The starting design is an antibody Fv modeled against the clostridial ribosomal processing cysteine protease Prp, where it sits across a helix and the neighboring loops and strands. All structures here are computed, so every effect on binding is a prediction and none is a measurement.

Target sequence: MTTVEVYRGPDGLLRGFRAQGHAGAGTSGRDIVCAAVSALTQTAVNALETVAGVQTHPTVDEDAGLLECVLPQGLDAQRARTADIVLRTVRQGLMDIQTSYPRHVRVLLKEWR

Starting design: VH: EVKLLESGPGLVQPSQTLSLTCTVSGFSLNSGLFSWVRQPPGKGLEWIAAISSKGDEYYNSALKSRLSINRDTSKSQVFLKMNSLQTEDTAIYFCTRLEKIRQYFYWGPGTMVTVSS VL: DIQMTQSPPSLSASLGDKVTITCQASQDVKILLAWYQQKPGKAPRQLIRYASLSLLGTPSRFSGSGSGRDFSFSISNVASEDIASYYCLQNREGFTFGAGTKLEIK

Predicted starting complex, target first:
Amino acid sequence: MTTVEVYRGPDGLLRGFRAQGHAGAGTSGRDIVCAAVSALTQTAVNALETVAGVQTHPTVDEDAGLLECVLPQGLDAQRARTADIVLRTVRQGLMDIQTSYPRHVRVLLKEWR
Amino acid sequence: EVKLLESGPGLVQPSQTLSLTCTVSGFSLNSGLFSWVRQPPGKGLEWIAAISSKGDEYYNSALKSRLSINRDTSKSQVFLKMNSLQTEDTAIYFCTRLEKIRQYFYWGPGTMVTVSS
Amino acid sequence: DIQMTQSPPSLSASLGDKVTITCQASQDVKILLAWYQQKPGKAPRQLIRYASLSLLGTPSRFSGSGSGRDFSFSISNVASEDIASYYCLQNREGFTFGAGTKLEIK
């Protein structure tokens, strides 16, 4: 089971995500699902920089299967909106995987404090 | 803020063992790949060794017989030992960290090591 | 080990010129190649990641291209602050720097 928590700030804009538990899916079908989630989450990290112009400092723990990426404080409105679009696009992709593989992927929306 | 800070003996004699410490702040040692890179005066950059977040060790094959890389995750420190020092080992030694997803390298300021009688 | 052959070892350019530096890998490194600028007495500064993607803060006159084994780095409109040594670095298997290219202004 891979769980992706997507963070939403008080202004309604997405602030980041935490993907965890992608290790241990078991079969070659599992490998495809883990690869798809990894591609989307790593794309989010890179696209926040290349598309939104937002530098991030992702947290990775390979043994725990963790990737977390949170936007910095104090973004101007344009970069915050562009980052939100990137994150919403990635969330949509993760939800599409969840629809196809509901026992392997869970996508949650979580308030950012 | 991300910081890597090297510390070492400065001056050592030939045949002795070099011990270097990289003190890491702003990152966990359980993410990224930490490396040592050296640069002799007036010469190019040479990668020496690396240690992964899992503790896997990688060495420059030309130097491997003299090298040992280790870490202490509780102290956020990465260590390099190099045996049988020669004057050709005189260089600035840098600690680096690779963040693999973005392919960003973080560098310390380096520490000068002089091998001289 | 993967070897990186960087050329030329030195360049002399006039202000406003375009210059190109190349690196060739002994094996396929995909796009896991970085470009660095190093000024005397300083740590290297990364300019390019993934062979062609500029870091935030890299001037737009710097560019990289290539994949696999053949890579190029170009400086358009060379300025006096570009006097430095430049290095490629592969990180697909271990780490290997090119030998470096020293850029001087005429």
């Amino acid at each position: 089971m891979t769980t992706v928590e997507v963070y939403r700030g008080p202004d309604g804009l997405l602030r980041g995500f935490r993907a965890q538990g992608h290790a241990g899916a078991g079969t070659s079908g599992r490998d495809i699902v883990c690869a798809a989630v990894s591609a989307l989450t790593q794309t989010a990290v890179n696209a926040l920089e290349t598309v939104a112009g937002v530098q991030t400092h992702p947290t990775v723990d390979e043994d725990a299967g963790l990737l977390e990426c949170v936007l910095p404080q104090g973004l101007d409105a344009q970069r915050a909106r562009t980052a939100d679009i990137v994150l919403r696009t990635v969330r949509q992709g993760l939800m599409d995987i969840q629809t196809s593989y509901p026992r392997h992927v869970r996508v949650l929306l979580k308030e950012w404090r | 803020e991300v910081k890597l800070l090297e510390s070492g003996p400065g001056l050592v004699q030939p045949s002795q063992t070099l011990s270097l410490t990289c003190t890491v702040s702003g990152f966990s040692l359980n993410s990224g790949l930490f490396s040592w890179v050296r640069q002799p005066p007036g010469k190019g950059l040479e990668w020496i060794a690396a240690i992964s977040s899992k503790g896997d060790e990688y060495y420059n094959s030309a130097l491997k017989s003299r090298l040992s890389i280790n870490r202490d995750t509780s102290k956020s420190q990465v260590f390099l030992k190099m045996n049988s020092l020669q004057t050709e080992d005189t260089a600035i030694y840098f600690c680096t960290r690779l963040e693999k997803i973005r392919q960003y390298f973080y560098w310390g300021p380096g520490t000068m090591v002089t091998v001289s009688s | 080990d993967i070897q990186m052959t960087q050329s030329p070892p030195s360049l002399s350019a006039s202000l406003g010129d375009k210059v190109t530096i190349t690196c060739q890998a002994s094996q396929d490194v995909k796009i896991l190649l970085a470009w660095y600028q190093q000024k005397p007495g300083k740590a290297p500064r990364q300019l390019i990641r993934y062979a062609s993607l500029s870091l935030l803060g890299t001037p737009s006159r710097f560019s990289g291209s290539g994949s696999g084994r053949d890579f190029s780095f170009s400086i358009s409109n060379v300025a006096s602050e570009d006097i430095a040594s430049y290095y490629c670095l592969q990180n697909r298997e271990g780490f290997t720097f090119g030998a470096g290219t020293k850029l001087e202004i005429k």

Heavy- and light-chain residues carry the prefixes H: and L:, target residues carry none, and numbering is sequential along each chain. CDR-H3 supplies most of the interface. H:Ile101 nestles among Gln42, Val45 and Leu67, and its backbone hydrogen-bonds to Asn46. H:Arg102 lies along Val45 and Pro58 and bonds to the Thr56 backbone, while H:Glu99 meets Pro58 and H:Tyr104 bonds to Glu49. Around this center, H:Ser31 rests on Val60, the framework residue L:Arg49 bonds to Asn46, and L:Leu56 covers Glu49, Gly53 and Gln55. Each step modifies the incumbent, the best design so far, and is judged against it.

The first step pairs H:p.Arg102Lys with L:p.Tyr50Val and is computed to be strongly unfavorable. No reliable placement of the Fv remains. Lysine keeps the charge but lacks the flat guanidinium group with which arginine can both pack and donate several hydrogen bonds, while valine removes a ring that grazes Asn46. Either change could be responsible.

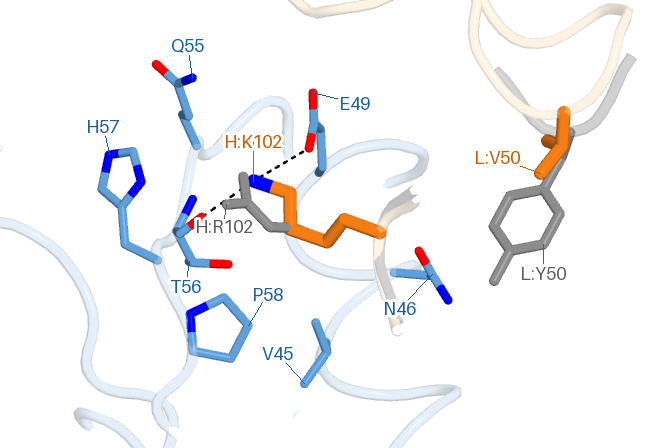
H:p.Arg102Lys and L:p.Tyr50Val near Val45, Asn46, Thr56 and Pro58, with old side chains in gray, new ones in orange and target residues in blue. Here and below, any dashes link polar atoms that lie close in one sampled model; the text follows the consensus of the predictions, so the two can differ.

For H:p.Tyr104Arg, the predicted effect is sharply negative. Tyrosine both leans against Glu49 and hydrogen-bonds to it. Arginine might seem a natural partner for that carboxylate, yet the model no longer settles on a complex, suggesting that opposite charge cannot stand in for the ring.

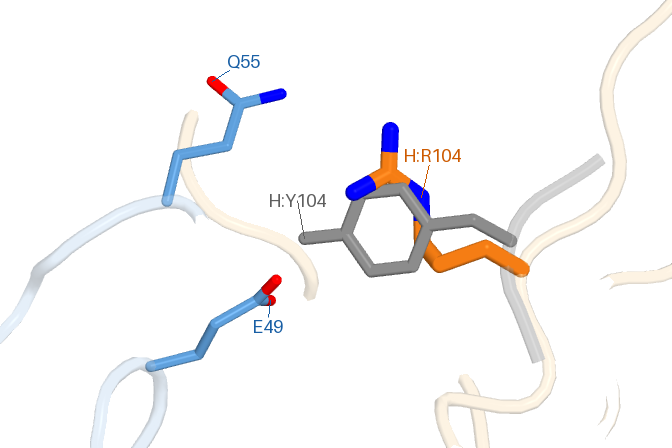
H:p.Tyr104Arg beside Glu49 and Gln55.

H:p.Arg102Tyr is computed to be highly unfavorable and leaves the binding mode uncertain. A rigid, neutral ring probably cannot follow arginine's path between Val45 and Pro58 to the Thr56 backbone.

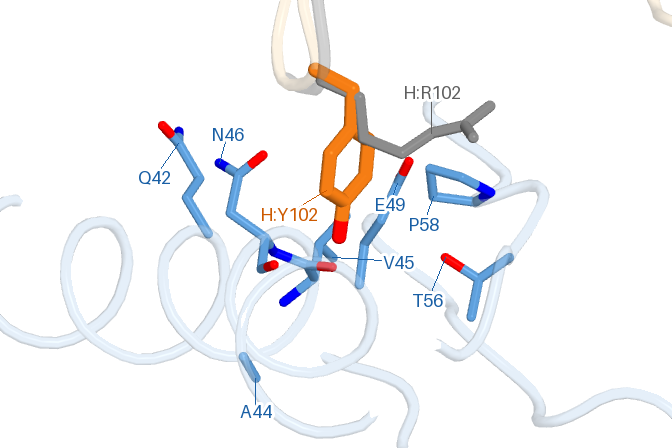
H:p.Arg102Tyr laid onto the incumbent's pose, near Val45, Thr56 and Pro58.

The substitution L:p.Arg49Lys has a large negative predicted effect, with no dependable docking. Arginine's hydrogen bond to Asn46 may require a reach and geometry that the shorter lysine lacks, despite their shared charge.

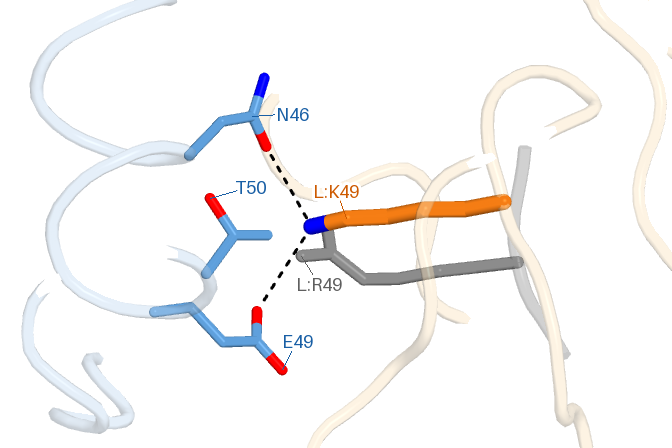
L:p.Arg49Lys with Asn46, Glu49 and Thr50.

H:p.Ser31Gly is computed to be favorable. Contact with Val60 dwindles, but the adjacent H:Asn30 gains a backbone-to-backbone hydrogen bond with Glu62 and another bond to Asp63. Glycine's flexibility and small size plausibly let CDR-H1 settle against this acidic loop. The variant becomes the incumbent.

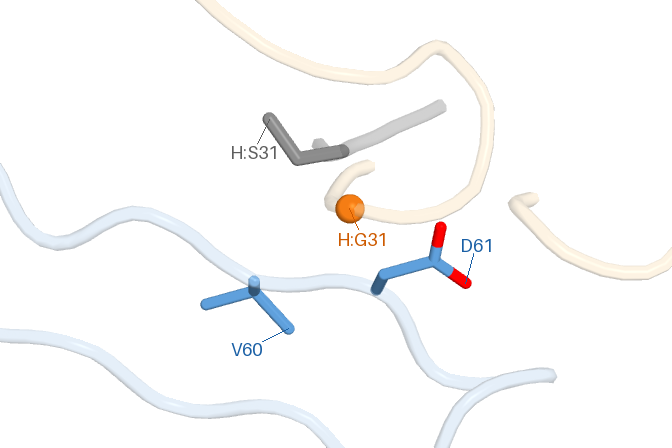
H:p.Ser31Gly next to Val60 and Asp61.

With H:p.Ile101Leu, the predicted effect is strongly negative, and the Fv loses its well-defined position. Leucine is equally large and similarly hydrophobic, but branches one carbon farther out. The site formed by Gln42, Val45 and Leu67 appears to select for shape, which may also position the backbone for its bond to Asn46.

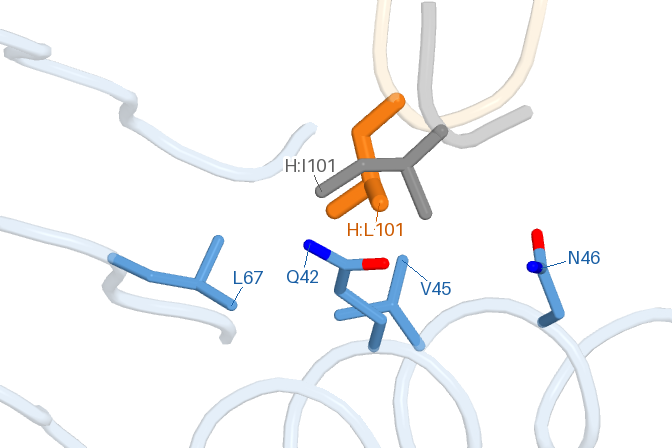
H:p.Ile101Leu among Gln42, Val45, Asn46 and Leu67.

H:p.Tyr106Gln is computed to be about neutral. The tyrosine's packing and hydrogen bond with His57 disappear, as do the contacts of H:Glu99 with Pro58 and H:Arg102 with Gln55. H:Tyr104 meanwhile recovers its bond to Glu49, which is missing in the incumbent, and this may offset the losses. The substitution is not carried forward.

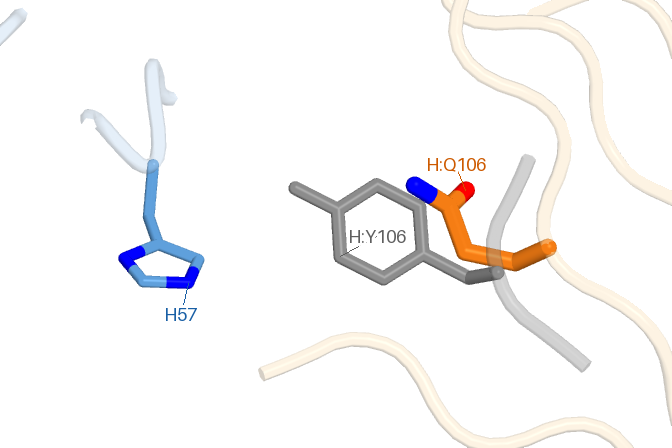
H:p.Tyr106Gln near His57.

The predicted effect of L:p.Leu55Gly is heavily negative. This leucine only brushes Glu49, so direct contact does not explain why the modeled complex becomes unreliable. It may instead support the shape of CDR-L2.

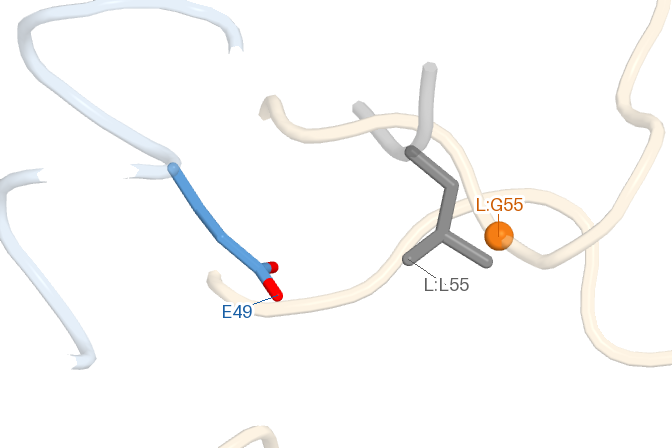
L:p.Leu55Gly near Glu49.

L:p.Arg49Asn is computed to be very unfavorable, yielding no trustworthy arrangement of the partners. In the incumbent, this arginine bonds to Asn46 and also lies against Glu49, forming a salt bridge. Asparagine is uncharged and probably too short to serve both residues.

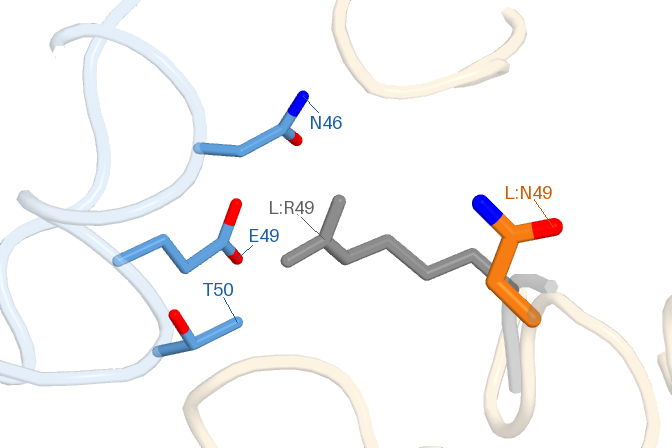
L:p.Arg49Asn superposed on the incumbent's pose, with Asn46, Glu49 and Thr50.

For H:p.Gly31Met, the predicted effect is negative. Methionine makes no more of Val60 than glycine does, while H:Asn30 loses its bonds to Glu62 and Asp63, and H:Glu99 leaves Pro58. A side chain here seems to hinder the close approach of CDR-H1.

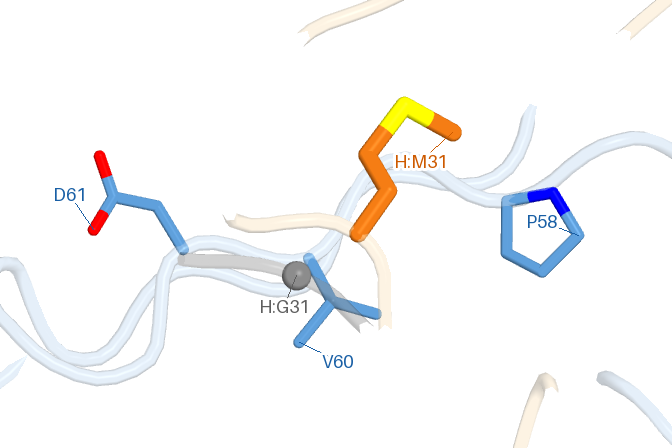
H:p.Gly31Met beside Pro58, Val60 and Asp61.

H:p.Arg102His is computed to be strongly unfavorable, and the model cannot place the Fv with confidence. The incumbent's arginine touches Val45, Gln55 and Pro58, bonds to the Thr56 backbone and forms a salt bridge with Glu49. Histidine, short and mostly neutral, is unlikely to span these partners.

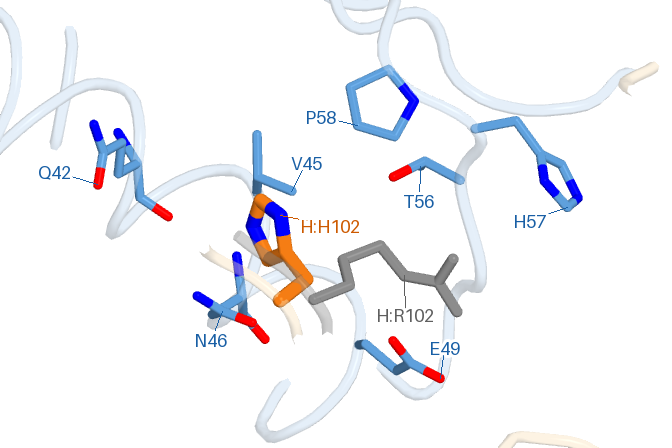
H:p.Arg102His overlaid on the incumbent's pose, near Val45, Glu49, Thr56 and Pro58.

Together, H:p.Tyr106Phe and L:p.Phe95Leu have a positive predicted effect. Without its hydroxyl, H:Phe106 gives up the His57 contact, and the CDR-L3 position makes no lasting target contact before or after. H:Arg102 gains a hydrogen bond to Thr56 and H:Tyr104 one to Glu49, while the H:Asn30 bond to Asp63 and the contacts of H:Glu99 with Pro58 and H:Arg102 with Gln55 lapse. A small adjustment of CDR-H3 may account for the benefit, but neither substitution can be credited alone. Both enter the incumbent.

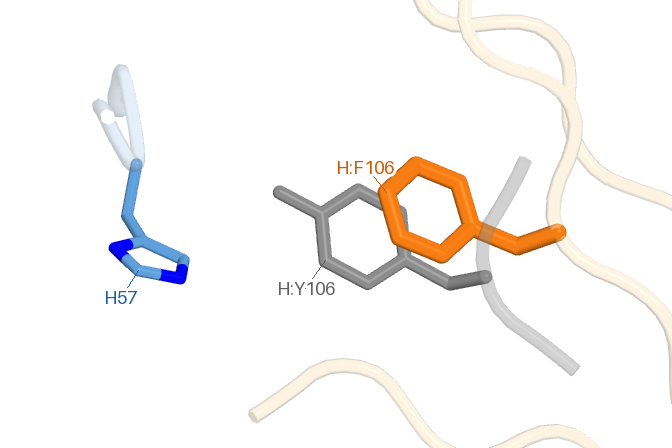
H:p.Tyr106Phe near His57.

The combination of H:p.Gly31Ser and H:p.Gln103Asn is computed to be unfavorable. Serine restores packing against Val60, but Glu62 loses its backbone bond with H:Asn30 and its packing with H:Ser53. Neither amide at H:103 engages the target consistently. The pattern fits the earlier preference for glycine at H:31, although the second substitution may contribute.

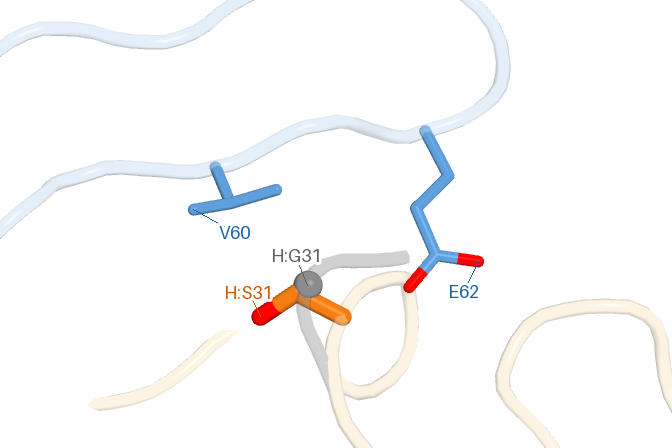
H:p.Gly31Ser with Val60 and Glu62.

Joining H:p.Ile101Tyr with L:p.Leu56Ile gives a large negative predicted effect and no credible docked structure. Tyrosine could well crowd the site at Gln42, Val45 and Leu67, where even leucine is poorly tolerated. The light-chain change alters a residue resting on Gln55, and its share cannot be separated.

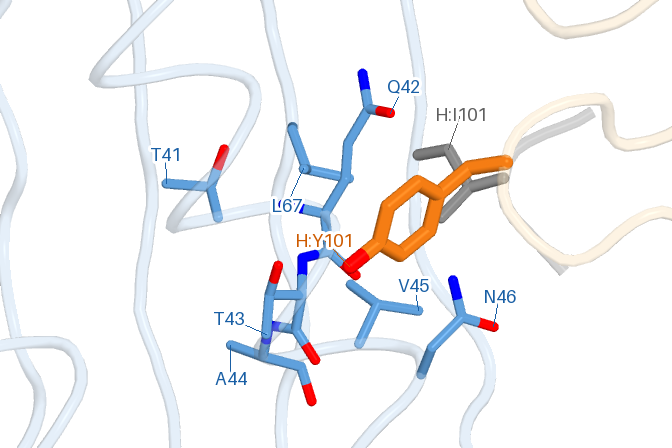
H:p.Ile101Tyr laid onto the incumbent's pose, among Gln42, Val45, Asn46 and Leu67.

H:p.Ser28Gln is computed to be unfavorable. Serine skims Val60 and Asp61, whereas glutamine finds no regular partner. H:Asn30 gains a bond to Asp61, and L:Arg49 regains a salt bridge with Glu49 that the incumbent lacks, so the contacts do not readily explain the decline.

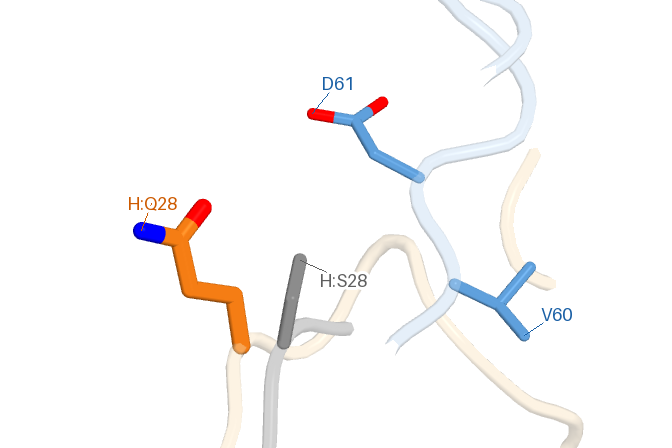
H:p.Ser28Gln near Val60 and Asp61.

The predicted effect of L:p.Leu56Phe is positive. Leucine by now touches only Gln55, while phenylalanine spreads over Glu49, Gly53, Val54 and Gln55, and the L:Arg49 salt bridge to Glu49 returns. A broad, flat ring seems well suited to the surface where the target's helix runs into a loop. The substitution joins the incumbent.

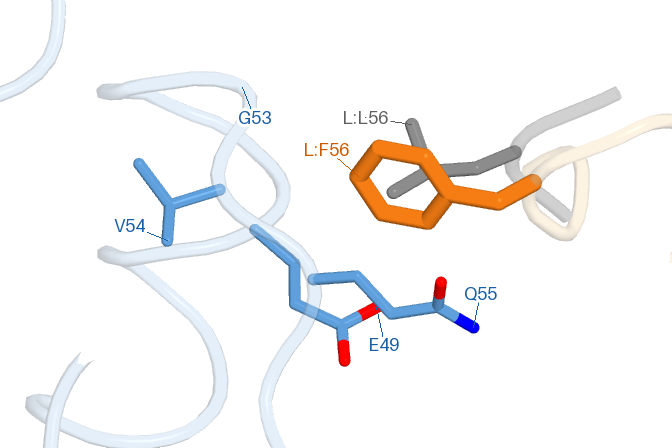
L:p.Leu56Phe against Glu49, Gly53, Val54 and Gln55.

H:p.Ser53Asn is computed to be unfavorable. Both side chains lie against Glu62 and hydrogen-bond to it, so the contacts offer no clear reason. The smaller serine may simply fit with less strain, and it is retained.

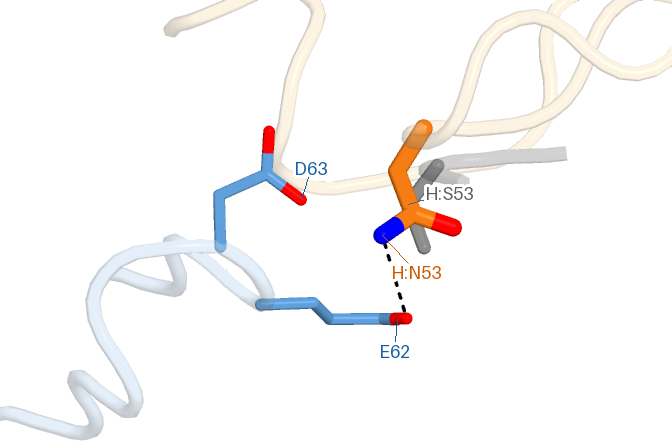
H:p.Ser53Asn beside Glu62 and Asp63.

The best design overall carries H:p.Ser31Gly, H:p.Tyr106Phe, L:p.Phe95Leu and L:p.Leu56Phe. It is computed to be far more favorable than the start, with a confidently modeled interface.

Final design: VH: EVKLLESGPGLVQPSQTLSLTCTVSGFSLNGGLFSWVRQPPGKGLEWIAAISSKGDEYYNSALKSRLSINRDTSKSQVFLKMNSLQTEDTAIYFCTRLEKIRQYFFWGPGTMVTVSS VL: DIQMTQSPPSLSASLGDKVTITCQASQDVKILLAWYQQKPGKAPRQLIRYASLSLFGTPSRFSGSGSGRDFSFSISNVASEDIASYYCLQNREGLTFGAGTKLEIK

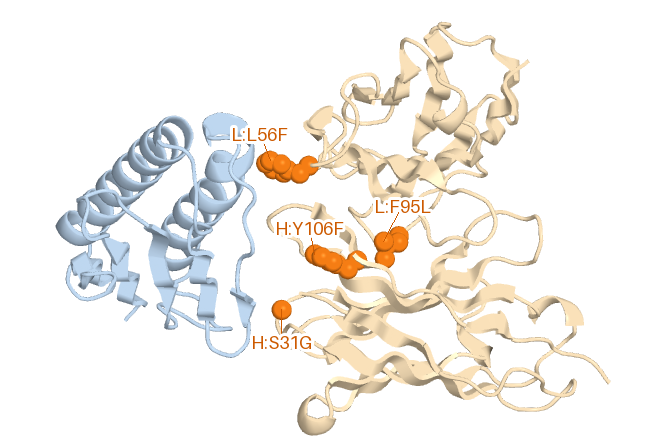
The final complex, with the target in pale blue, the binder in pale orange and side chains that differ from the start as orange spheres.

The predictions favor a binder that grips the target's helix with precisely shaped side chains. H:101 wants a beta-branched isoleucine against Gln42, Val45 and Leu67, with its backbone bonded to Asn46. Arginines at H:102 and L:49 each pair with Glu49, the former also reaching Val45, Pro58 and the Thr56 backbone, the latter Asn46. Tyrosine at H:104 adds a neutral hydrogen-bond donor for Glu49. At the edges, the models prefer a flat aromatic ring at L:56 over Gly53 to Gln55, and glycine at H:31 with serine at H:53, so that H:Asn30 and H:Ser53 can engage the Glu62 loop. Contact with His57 appears dispensable. They argue against replacing the central residues, even conservatively, against stripping the side chain from L:55, and against added bulk at H:28, H:31 or H:53.